# Nanobody substitutions against a Pseudomonadota transcriptional regulator

The target is a transcriptional regulator from Pseudomonadota, and the sequence used may represent a single domain. The starting nanobody meets a site made up of a largely hydrophobic stretch of helix and loop, together with an earlier segment of the chain. All structures and binding outcomes are computational estimates, and none has been measured.

Target sequence: MKKTAAPADSGKPIEPILPRVGLSKWAQIAPFIPMCRESWRKLGLAGKAPQPIRMSRTHSCYSNAEVHWWLQHPLGYAMAPHEGQEAA

Starting nanobody: QVQLVETGGGSVQAGDSLTLSCAASERTDDAIAMGWYRQVPGKEREPVAALNFILPRTNYADSVEGRFTISRDNAKNTMYLRMSSLKPEDTAVYYCAALLLSGDHPLAVYWGQGTQVTVSS

The two are predicted to dock like this:
């Protein structure tokens, strides 16, 4: 059984854990992504990272499974043909 | 911009070892991932090995696992592929590749020009 990481005692936020299923907003994935949001968005438009799933006109999320795939194999994700994302 | 140059290819006999090098023309401190691909004429490039710099780990194709080792020397901006127990099926052009965060260019996979590895039976 996996646990949420213990709170940091140094005044930093609790270390985030990205769920393996379901959806997350940018704020939830951002701690794992080594770039700013605009770079991530551009990488996604180029097919080299997961694109957001549009939930409404103003509300978008990312597939946790897709983000985990990218995190596990960024180069492999970038080279693979990928069907798991929808532009909303 | 970043240029990748492969060296170390050549002709060897089955069972021999070779080490390939991939030198980057600039620092790759912000690399997301780097790796090796290979291509046999008439076929698509296939993955061989990769370094993931986000979740520090390595990935290998099933066909090379246990025989090939990928590594990186950050001080030299150089990635290596140590290939042992080479088989004729490993004959291909080997390319290094990098997914970088850098700069003024579109985020993309950068490729070297390739180095030929030929393994005779």
């Amino acid at each position: 059984m996996k646990k949420t990481a213990a709170p940091a005692d140094s005044g930093k936020p609790i270390e985030p854990i990205l769920p393996r299923v379901g959806l997350s907003k940018w704020a939830q994935i951002a701690p794992f992504i080594p770039m700013c949001r605009e770079s991530w968005r551009k990488l996604g438009l180029a097919g080299k990272a997961p694109q957001p799933i549009r939930m409404s006109r103003t509300h978008s999320c990312y597939s946790n499974a897709e983000v985990h795939w990218w995190l596990q194999h960024p180069l492999g994700y970038a080279m693979a043909p990928h069907e798991g994302q929808e532009a909303a | 911009q970043v240029q990748l140059v492969e060296t170390g290819g050549g002709s060897v006999q089955a069972g021999d070892s070779l080490t390939l090098s991939c030198a980057a023309s600039e620092r790759t401190d912000d690399a997301i991932a780097m790796g090796w691909y290979r291509q046999v004429p008439g076929k698509e490039r296939e993955p061989v090995a990769a370094l993931n710099f986000i979740l520090p780990r390595t990935n290998y194709a099933d066909s090379v696992e246990g025989r090939f080792t990928i590594s990186r020397d950050n001080a030299k901006n150089t990635m290596y592929l140590r290939m042992s127990s080479l088989k004729p099926e490993d004959t291909a052009v080997y390319y290094c590749a990098a997914l970088l965060l850098s700069g003024d260019h579109p985020l993309a996979v950068y490729w070297g020009q390739g180095t030929q590895v030929t393994v005779s039976s």

Numbering is sequential along each chain rather than following an antibody scheme, and every substitution is in the binder. Initially, the binder's CDR1 lies against target Trp70, Pro74 and Leu75, and CDR2 meets target Pro34 and Trp70 through Pro74. CDR3 reaches target Met35, Ser39 and Leu43 and, with the framework, covers target Leu75 and Met79. The starting design is the first running best.

## Trial 1: Ala33Leu + Asn52Thr + Arg57Ser

Predicted binding is greatly reduced. In the starting design, Ala33 (CDR1) rests against target Pro74 and Leu75. In CDR2, Asn52 hydrogen-bonds to the backbone of target Leu71 and Gln72, and Arg57 to target Gln72. Crowding and lost hydrogen bonds are both plausible causes, but the variant cannot be placed reliably.

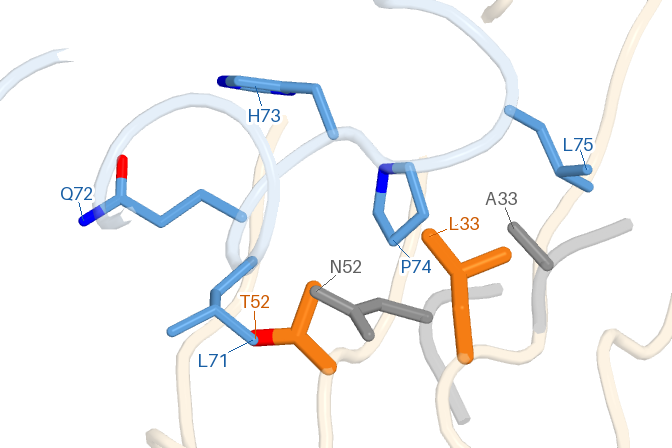
Asn52Thr and Ala33Leu near target Leu71 through Leu75, with old side chains gray, new ones orange and target residues blue. Only one of the repeated predictions is pictured each time, with dashes for its possible hydrogen bonds; the text goes by what most predictions agree on, which may be fewer bonds.

## Trial 2: Gly35Gln + Leu55Gln + Asn59Ser

This variant ranks far worse, and its position on the target is uncertain. Gly35 (CDR1) originally grazes target Leu75, while in CDR2 Leu55 lies against target Leu71 and Gln72, and Asn59 against target His73. Glutamine may not fit the space glycine occupies, although none of the three changes is isolated.

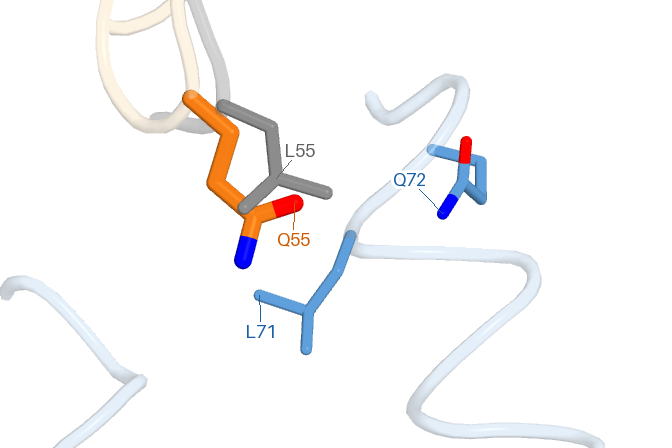
Leu55Gln beside target Leu71 and Gln72, with the variant overlaid on the earlier pose.

## Trial 3: Arg57His + Ala97Gln + Leu107Val

Together these reduce predicted binding. His57 only brushes target Gln72, losing the arginine's hydrogen bond. In CDR3, Gln97 meets target Leu75 more fully than alanine does, and Val107 keeps target Leu43 while exchanging Ser39 for Met35. Binder Ile54 gains target Pro74, but contacts elsewhere with target Trp70, His73 and Leu75 are lost, which may outweigh the gains.

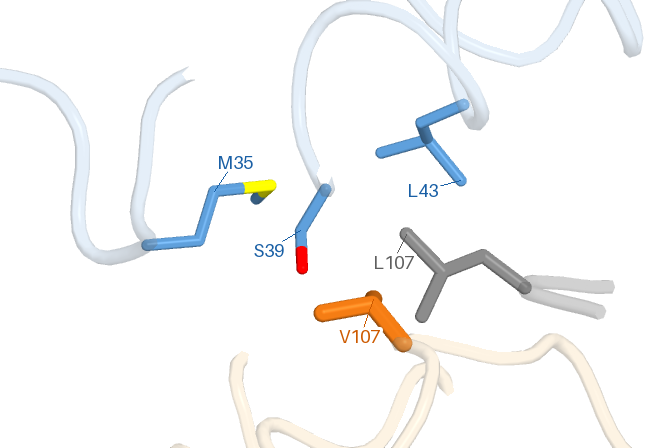
Leu107Val with target Met35, Ser39 and Leu43.

## Trial 4: Asn52Ser + Leu99Gly + Leu101Gln

The result is a large reduction in predicted binding, with no dependable model of the complex. The CDR3 residues Leu99 and Leu101 originally cover target Pro74 and Met35, respectively. Removing that hydrophobic surface could be costly, and serine may be too short to reach the backbone that Asn52 bonds to.

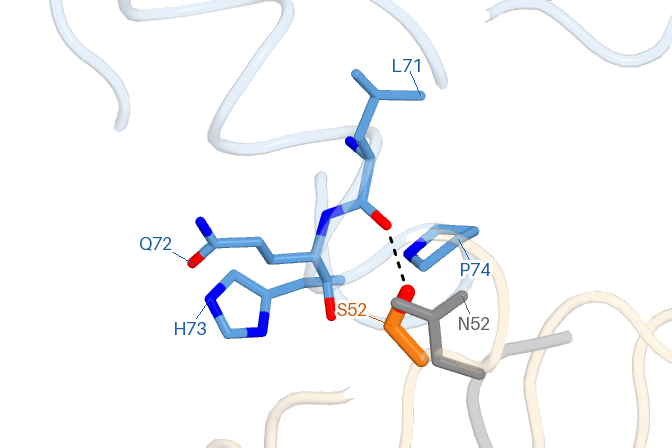
Asn52Ser beside target Leu71 through Pro74.

## Trial 5: Asn52Arg

Predicted binding is essentially unchanged, so the substitution is not kept. Arg52 retains the hydrogen bond to the backbone of target Leu71 and the contact with target Pro74, while binder Arg57 takes over the bond to the target Gln72 backbone. Binder Leu99 gains target Lys48, but Ile54 and Leu55 lose contacts along target Trp70 through Gln72. The gains and losses appear to balance.

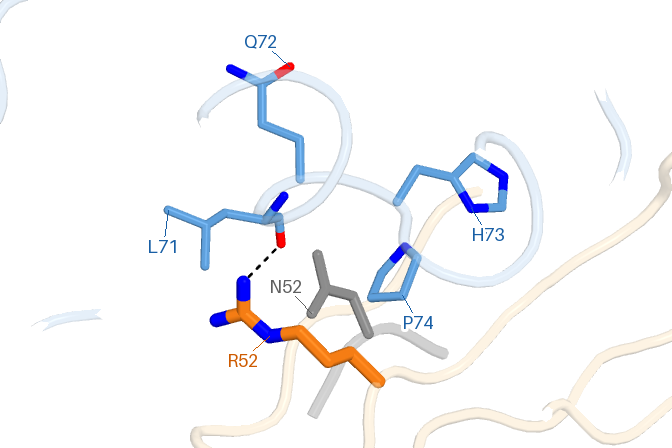
Asn52Arg with target Leu71, Gln72, His73 and Pro74.

## Trial 6: Asn52Asp + Ile54Gly + Leu99Ala

The combination ranks far worse and yields no trustworthy arrangement. Unlike asparagine, a charged aspartate cannot donate hydrogen bonds to backbone carbonyls. Glycine also removes the CDR2 side chain that lies against target Pro34, Trp70 and Leu71, and alanine offers target Pro74 less surface. Any of these could contribute.

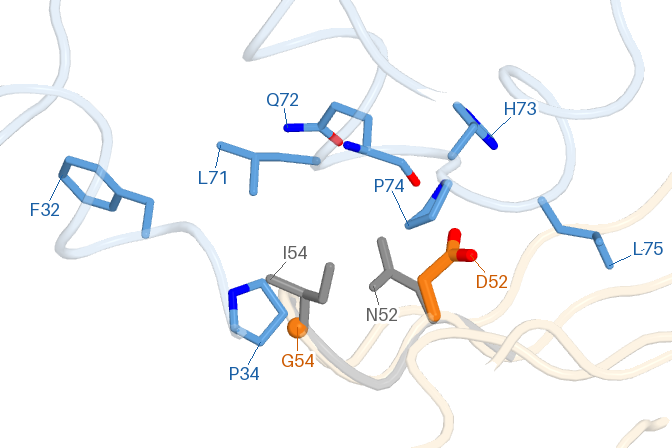
Asn52Asp and Ile54Gly near target Phe32, Pro34 and Leu71 through Leu75, overlaid on the earlier pose.

## Trial 7: Ala33Thr + Leu99Arg + Leu107Met

Predicted binding falls sharply. Ala33 and Leu99 both originally touch target Pro74, and their polar replacements may suit its nonpolar ring poorly. Methionine preserves the hydrophobic character of Leu107, which faces target Ser39 and Leu43, but the new complex is too uncertain to show its contacts.

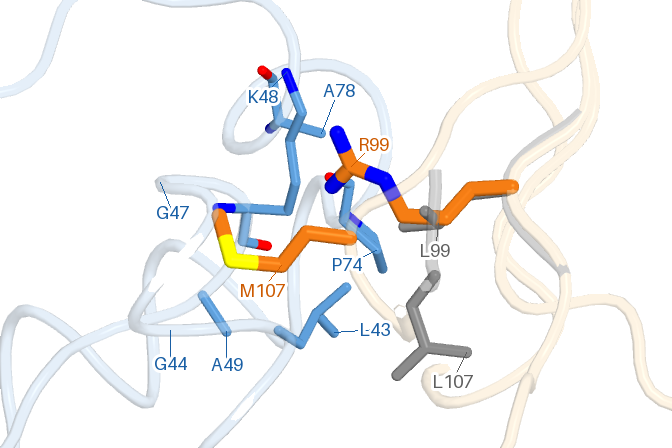
Leu99Arg and Leu107Met near target Leu43, Lys48, Pro74 and Ala78, overlaid on the earlier pose.

## Trial 8: Asn52Leu

On its own, this substitution greatly reduces predicted binding and leaves the pose unresolved. Leucine is close to asparagine in size, but its side chain cannot hydrogen-bond to the backbone of target Leu71 and Gln72. Since the larger arginine is tolerated and keeps one of those bonds, position 52 probably needs a donor that can reach this backbone.

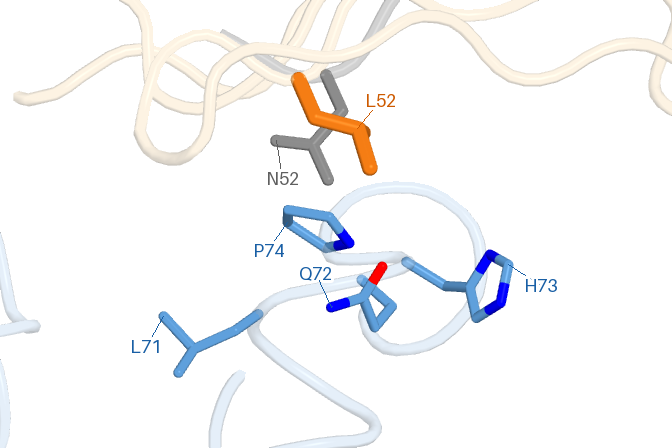
Asn52Leu next to target Leu71 through Pro74.

## Trial 9: Ile32Thr + Arg57Leu + Asn59Leu

This design ranks far below the running best, with no reliable placement. Threonine is smaller and more polar than Ile32 (CDR1), which contacts target Trp70 and Pro74. The two leucines replace polar residues facing target Gln72 and His73. The loss cannot be assigned to any one change.

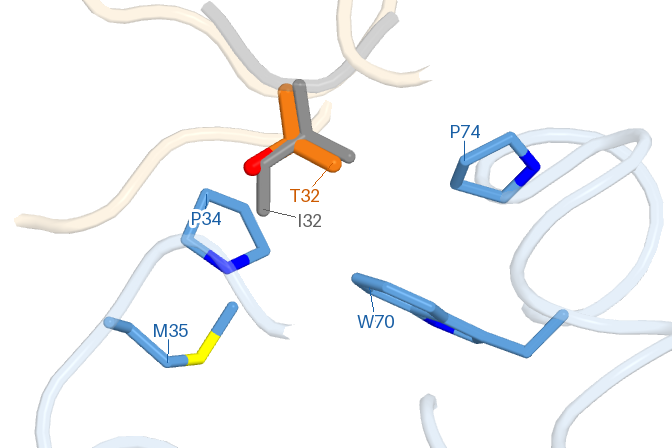
Ile32Thr among target Pro34, Met35, Trp70 and Pro74.

## Trial 10: Leu55Asn

The ranking stays about the same, and the starting design remains the running best. Asn55 trades leucine's contacts with target Leu71 and Gln72 for a hydrogen bond to the Leu71 backbone. Binder Arg57 loses its bond to target Gln72, while CDR3 gains target Lys42, Lys48 and Ala78. In this pose, position 55 seems to accept either kind of interaction.

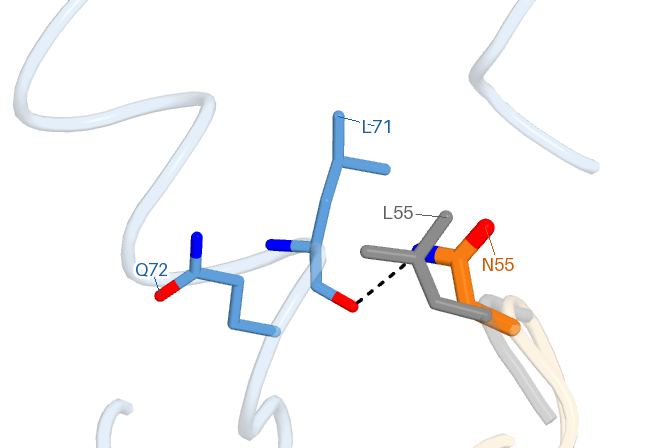
Leu55Asn with target Leu71 and Gln72.

## Trial 11: Arg57Ile

Predicted binding is improved, and this design becomes the running best. Ile57 lies against target Gln72 instead of hydrogen-bonding to it, and binder Leu99 gains target Lys48 and Ala78. The arginine's bond is therefore dispensable in the model. A compact, branched side chain may fit here at a lower cost in flexibility; the earlier serine, histidine and leucine variants carry other changes and do not test this.

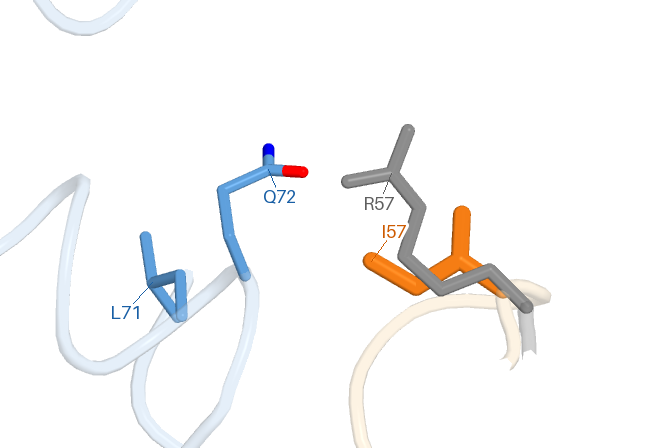
Arg57Ile beside target Leu71 and Gln72.

## Trial 12: Val109Ile

Predicted binding shows no clear change, and valine is retained. Ile109 (CDR3) keeps the contacts with target Leu75 and Met79 and adds target Ala78. Slightly more hydrophobic surface here appears to bring little benefit.

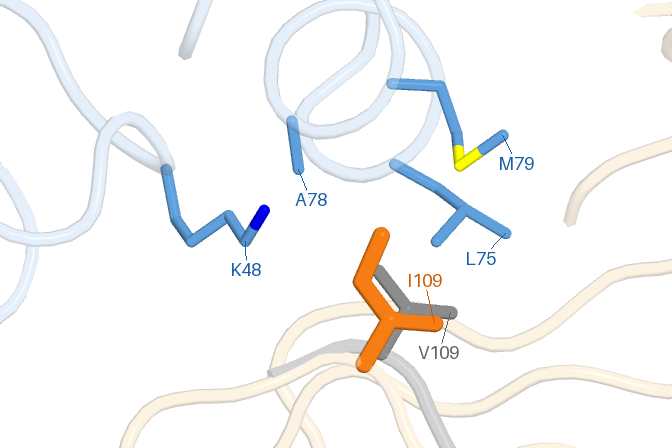
Val109Ile with target Lys48, Leu75, Ala78 and Met79.

## Trial 13: Pro56Arg + Asn59Leu + Val109Glu

The variant ranks better, and all three substitutions are carried forward. The pose shifts, with CDR2 engaging the target's N-terminal segment. Pro56 has no consistent partner, whereas Arg56 lies along target Ser10, Lys12 and Ile14. Leu59 leaves target His73 for Met1, Lys2 and Lys3. Glu109 gives up target Met79, keeps Leu75 and hydrogen-bonds to the Gly76 backbone.

In the framework, binder Tyr37 gains a hydrogen bond to the target Leu75 backbone and Pro47 meets target Met1, while CDR1 loses contacts with target Pro74 and Leu75. Replacing proline supplies a backbone NH and may let CDR2 pair with the target chain, but the benefit belongs to the set. Asn59Leu also appears in trial 9, so its company evidently matters.

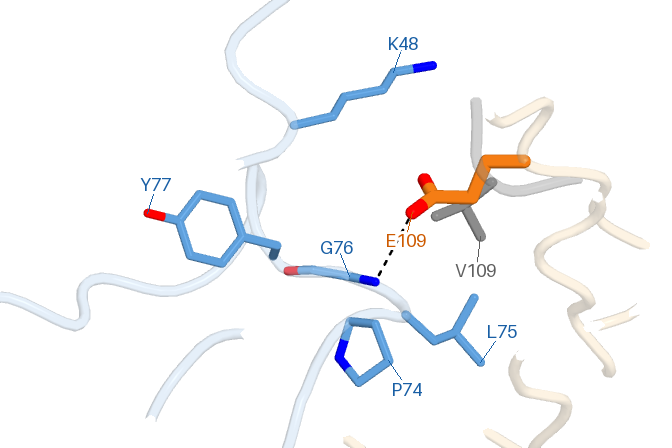
Val109Glu near target Lys48 and Pro74 through Tyr77, with the old binder overlaid on the new pose.

## Trial 14: Phe53Val + Leu55Val + Leu101Val

Predicted binding is greatly reduced, and no convincing complex emerges. In the running best, Leu55 forms a backbone hydrogen bond with target Ile14 and contacts target Pro16, Leu71 and Gln72, bridging two parts of the site. Phe53 (CDR2) skims target Ser10, and Leu101 meets target Met35. The shorter valines may fail to fill these spaces.

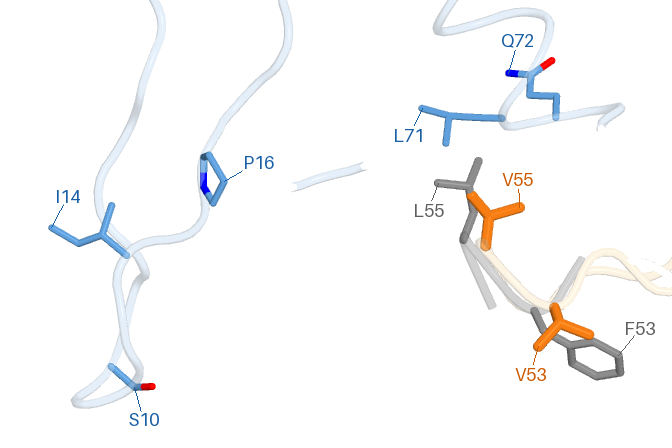
Leu55Val and Phe53Val with target Ser10, Ile14, Pro16, Leu71 and Gln72.

## Trial 15: Ile32Leu + Leu100Ile + Leu107Pro

These substitutions improve predicted binding and give a new running best. Leu32 keeps target Pro34 but loses Trp70, and position 100 (CDR3) has no stable target contact before or after. Pro107 retains target Leu43 and adds Met35. Other contacts with target Lys2, Ser10 and Ser39 disappear, so the contacts alone do not explain the gain. A second proline beside binder Pro106 may stiffen CDR3 in a suitable shape, though this is not tested separately.

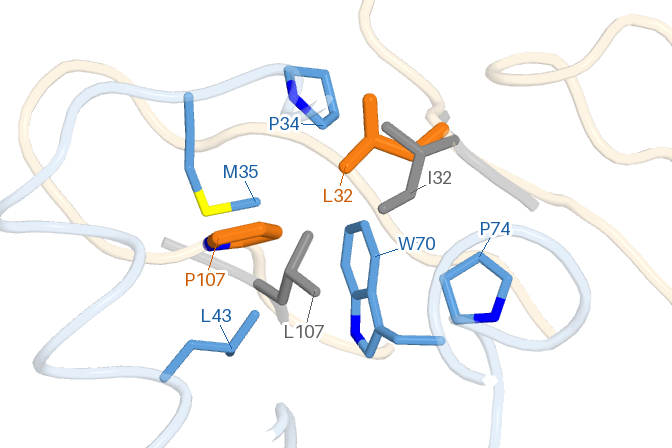
Leu107Pro and Ile32Leu near target Pro34, Met35, Leu43, Trp70 and Pro74.

## Trial 16: Ala33Tyr + Arg56Asn + Thr58Tyr

This combination ranks worse. Tyr33 contacts target Pro74 and Leu75 more fully than alanine does, and binder Glu109 gains target Lys48, but the pose shifts. Arg56 and Thr58 form backbone hydrogen bonds with target Ala8 and Ala6 in the running best, whereas their replacements make no lasting contact. Binder Leu55 and Tyr37 also lose their bonds to target Ile14 and Leu75, and Arg45 leaves target Met79. Losing the pairing with the N-terminal segment probably outweighs the added contacts.

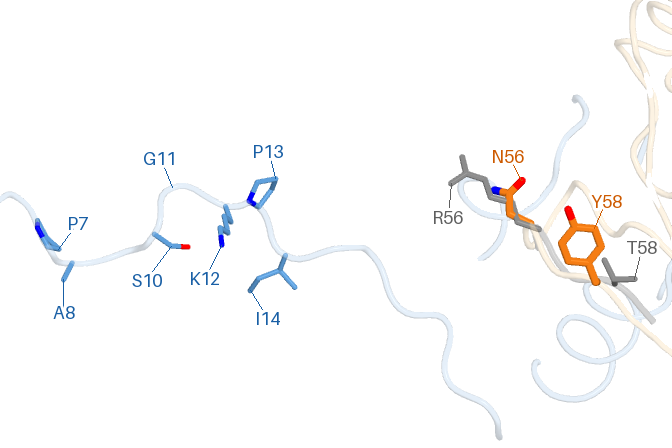
Arg56Asn and Thr58Tyr alongside target Pro7, Ala8 and Ser10 through Ile14.

## Trial 17: Leu32Pro + Leu99Tyr + Pro106Ile

A large drop in predicted binding follows, and the new contacts cannot be established. In the running best, Leu32 meets target Pro34, Leu99 covers target Pro74 and Leu75, and Pro106 touches target Lys42. Adding one proline and removing another could reshape both loops, and tyrosine may be too bulky at position 99.

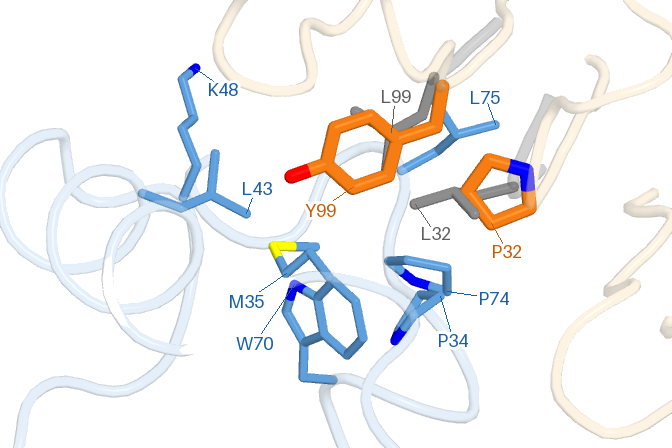
Leu99Tyr and Leu32Pro near target Pro34, Met35, Trp70, Pro74 and Leu75.

## Trial 18: Leu32Arg + Ile54Arg + Leu59Ile

The design ranks far worse and lacks a well-defined pose. The arginines replace side chains that share target Pro34, with Ile54 also contacting target Trp70 and Pro74. Two positive charges probably suit this hydrophobic patch poorly, although isoleucine could also disturb the fit of Leu59 against target Met1 and Ala5.

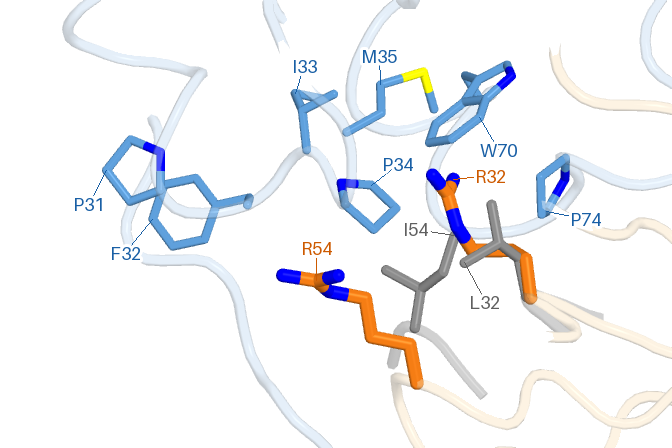
Ile54Arg and Leu32Arg near target Pro31 through Met35, Trp70 and Pro74, overlaid on the earlier pose.

## The final design

The overall best is the design from trial 15, carrying Ile32Leu + Pro56Arg + Arg57Ile + Asn59Leu + Leu100Ile + Leu107Pro + Val109Glu. It ranks far better than the start, and its interface is predicted with confidence.

Final nanobody: QVQLVETGGGSVQAGDSLTLSCAASERTDDALAMGWYRQVPGKEREPVAALNFILRITLYADSVEGRFTISRDNAKNTMYLRMSSLKPEDTAVYYCAALILSGDHPPAEYWGQGTQVTVSS

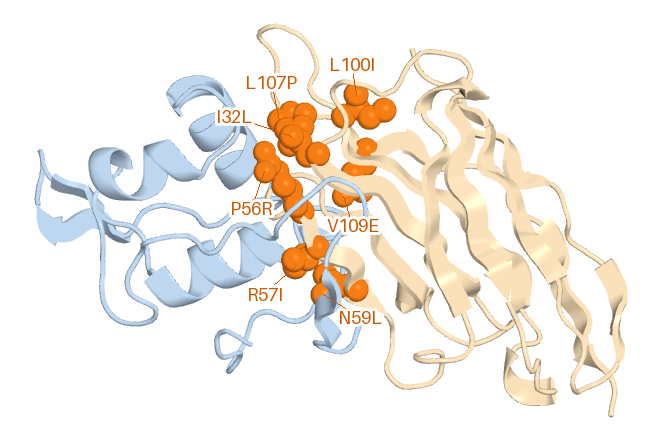
The final complex, with the target pale blue, the binder pale orange and side chains that differ from the start as orange spheres.

## What this target wants from a binder

The predictions favor a hydrogen-bond donor at binder position 52 that reaches the target backbone around Leu71 and Gln72: asparagine or arginine serves, and leucine does not. Around it they favor aliphatic side chains, with Leu32 and Ile54 against target Pro34, Ile54 also against target Trp70, Leu99 over target Pro74 and Leu75, and Pro107 against target Met35 and Leu43. Binder Tyr37 and Glu109 add hydrogen bonds to the backbone of target Leu75 and Gly76, while framework Arg45 and Trp111 flank target Met79.

The best-ranked models also pair CDR2 with the target's N-terminal segment, through backbone bonds from binder Leu55, Arg56 and Thr58 to target Ile14, Ala8 and Ala6. Hydrophobic side chains accompany this pairing, with Ile57 ending up against target Pro13 and Leu59 against target Met1 and Ala5.

The predictions argue against removing the donor at position 52, disrupting the CDR2 pairing, or placing charged or much smaller side chains at positions 32, 54 and 99. Only the preferences at positions 52 and 57 are backed by single substitutions; the others rest on combined changes and modelled contacts, and are less certain.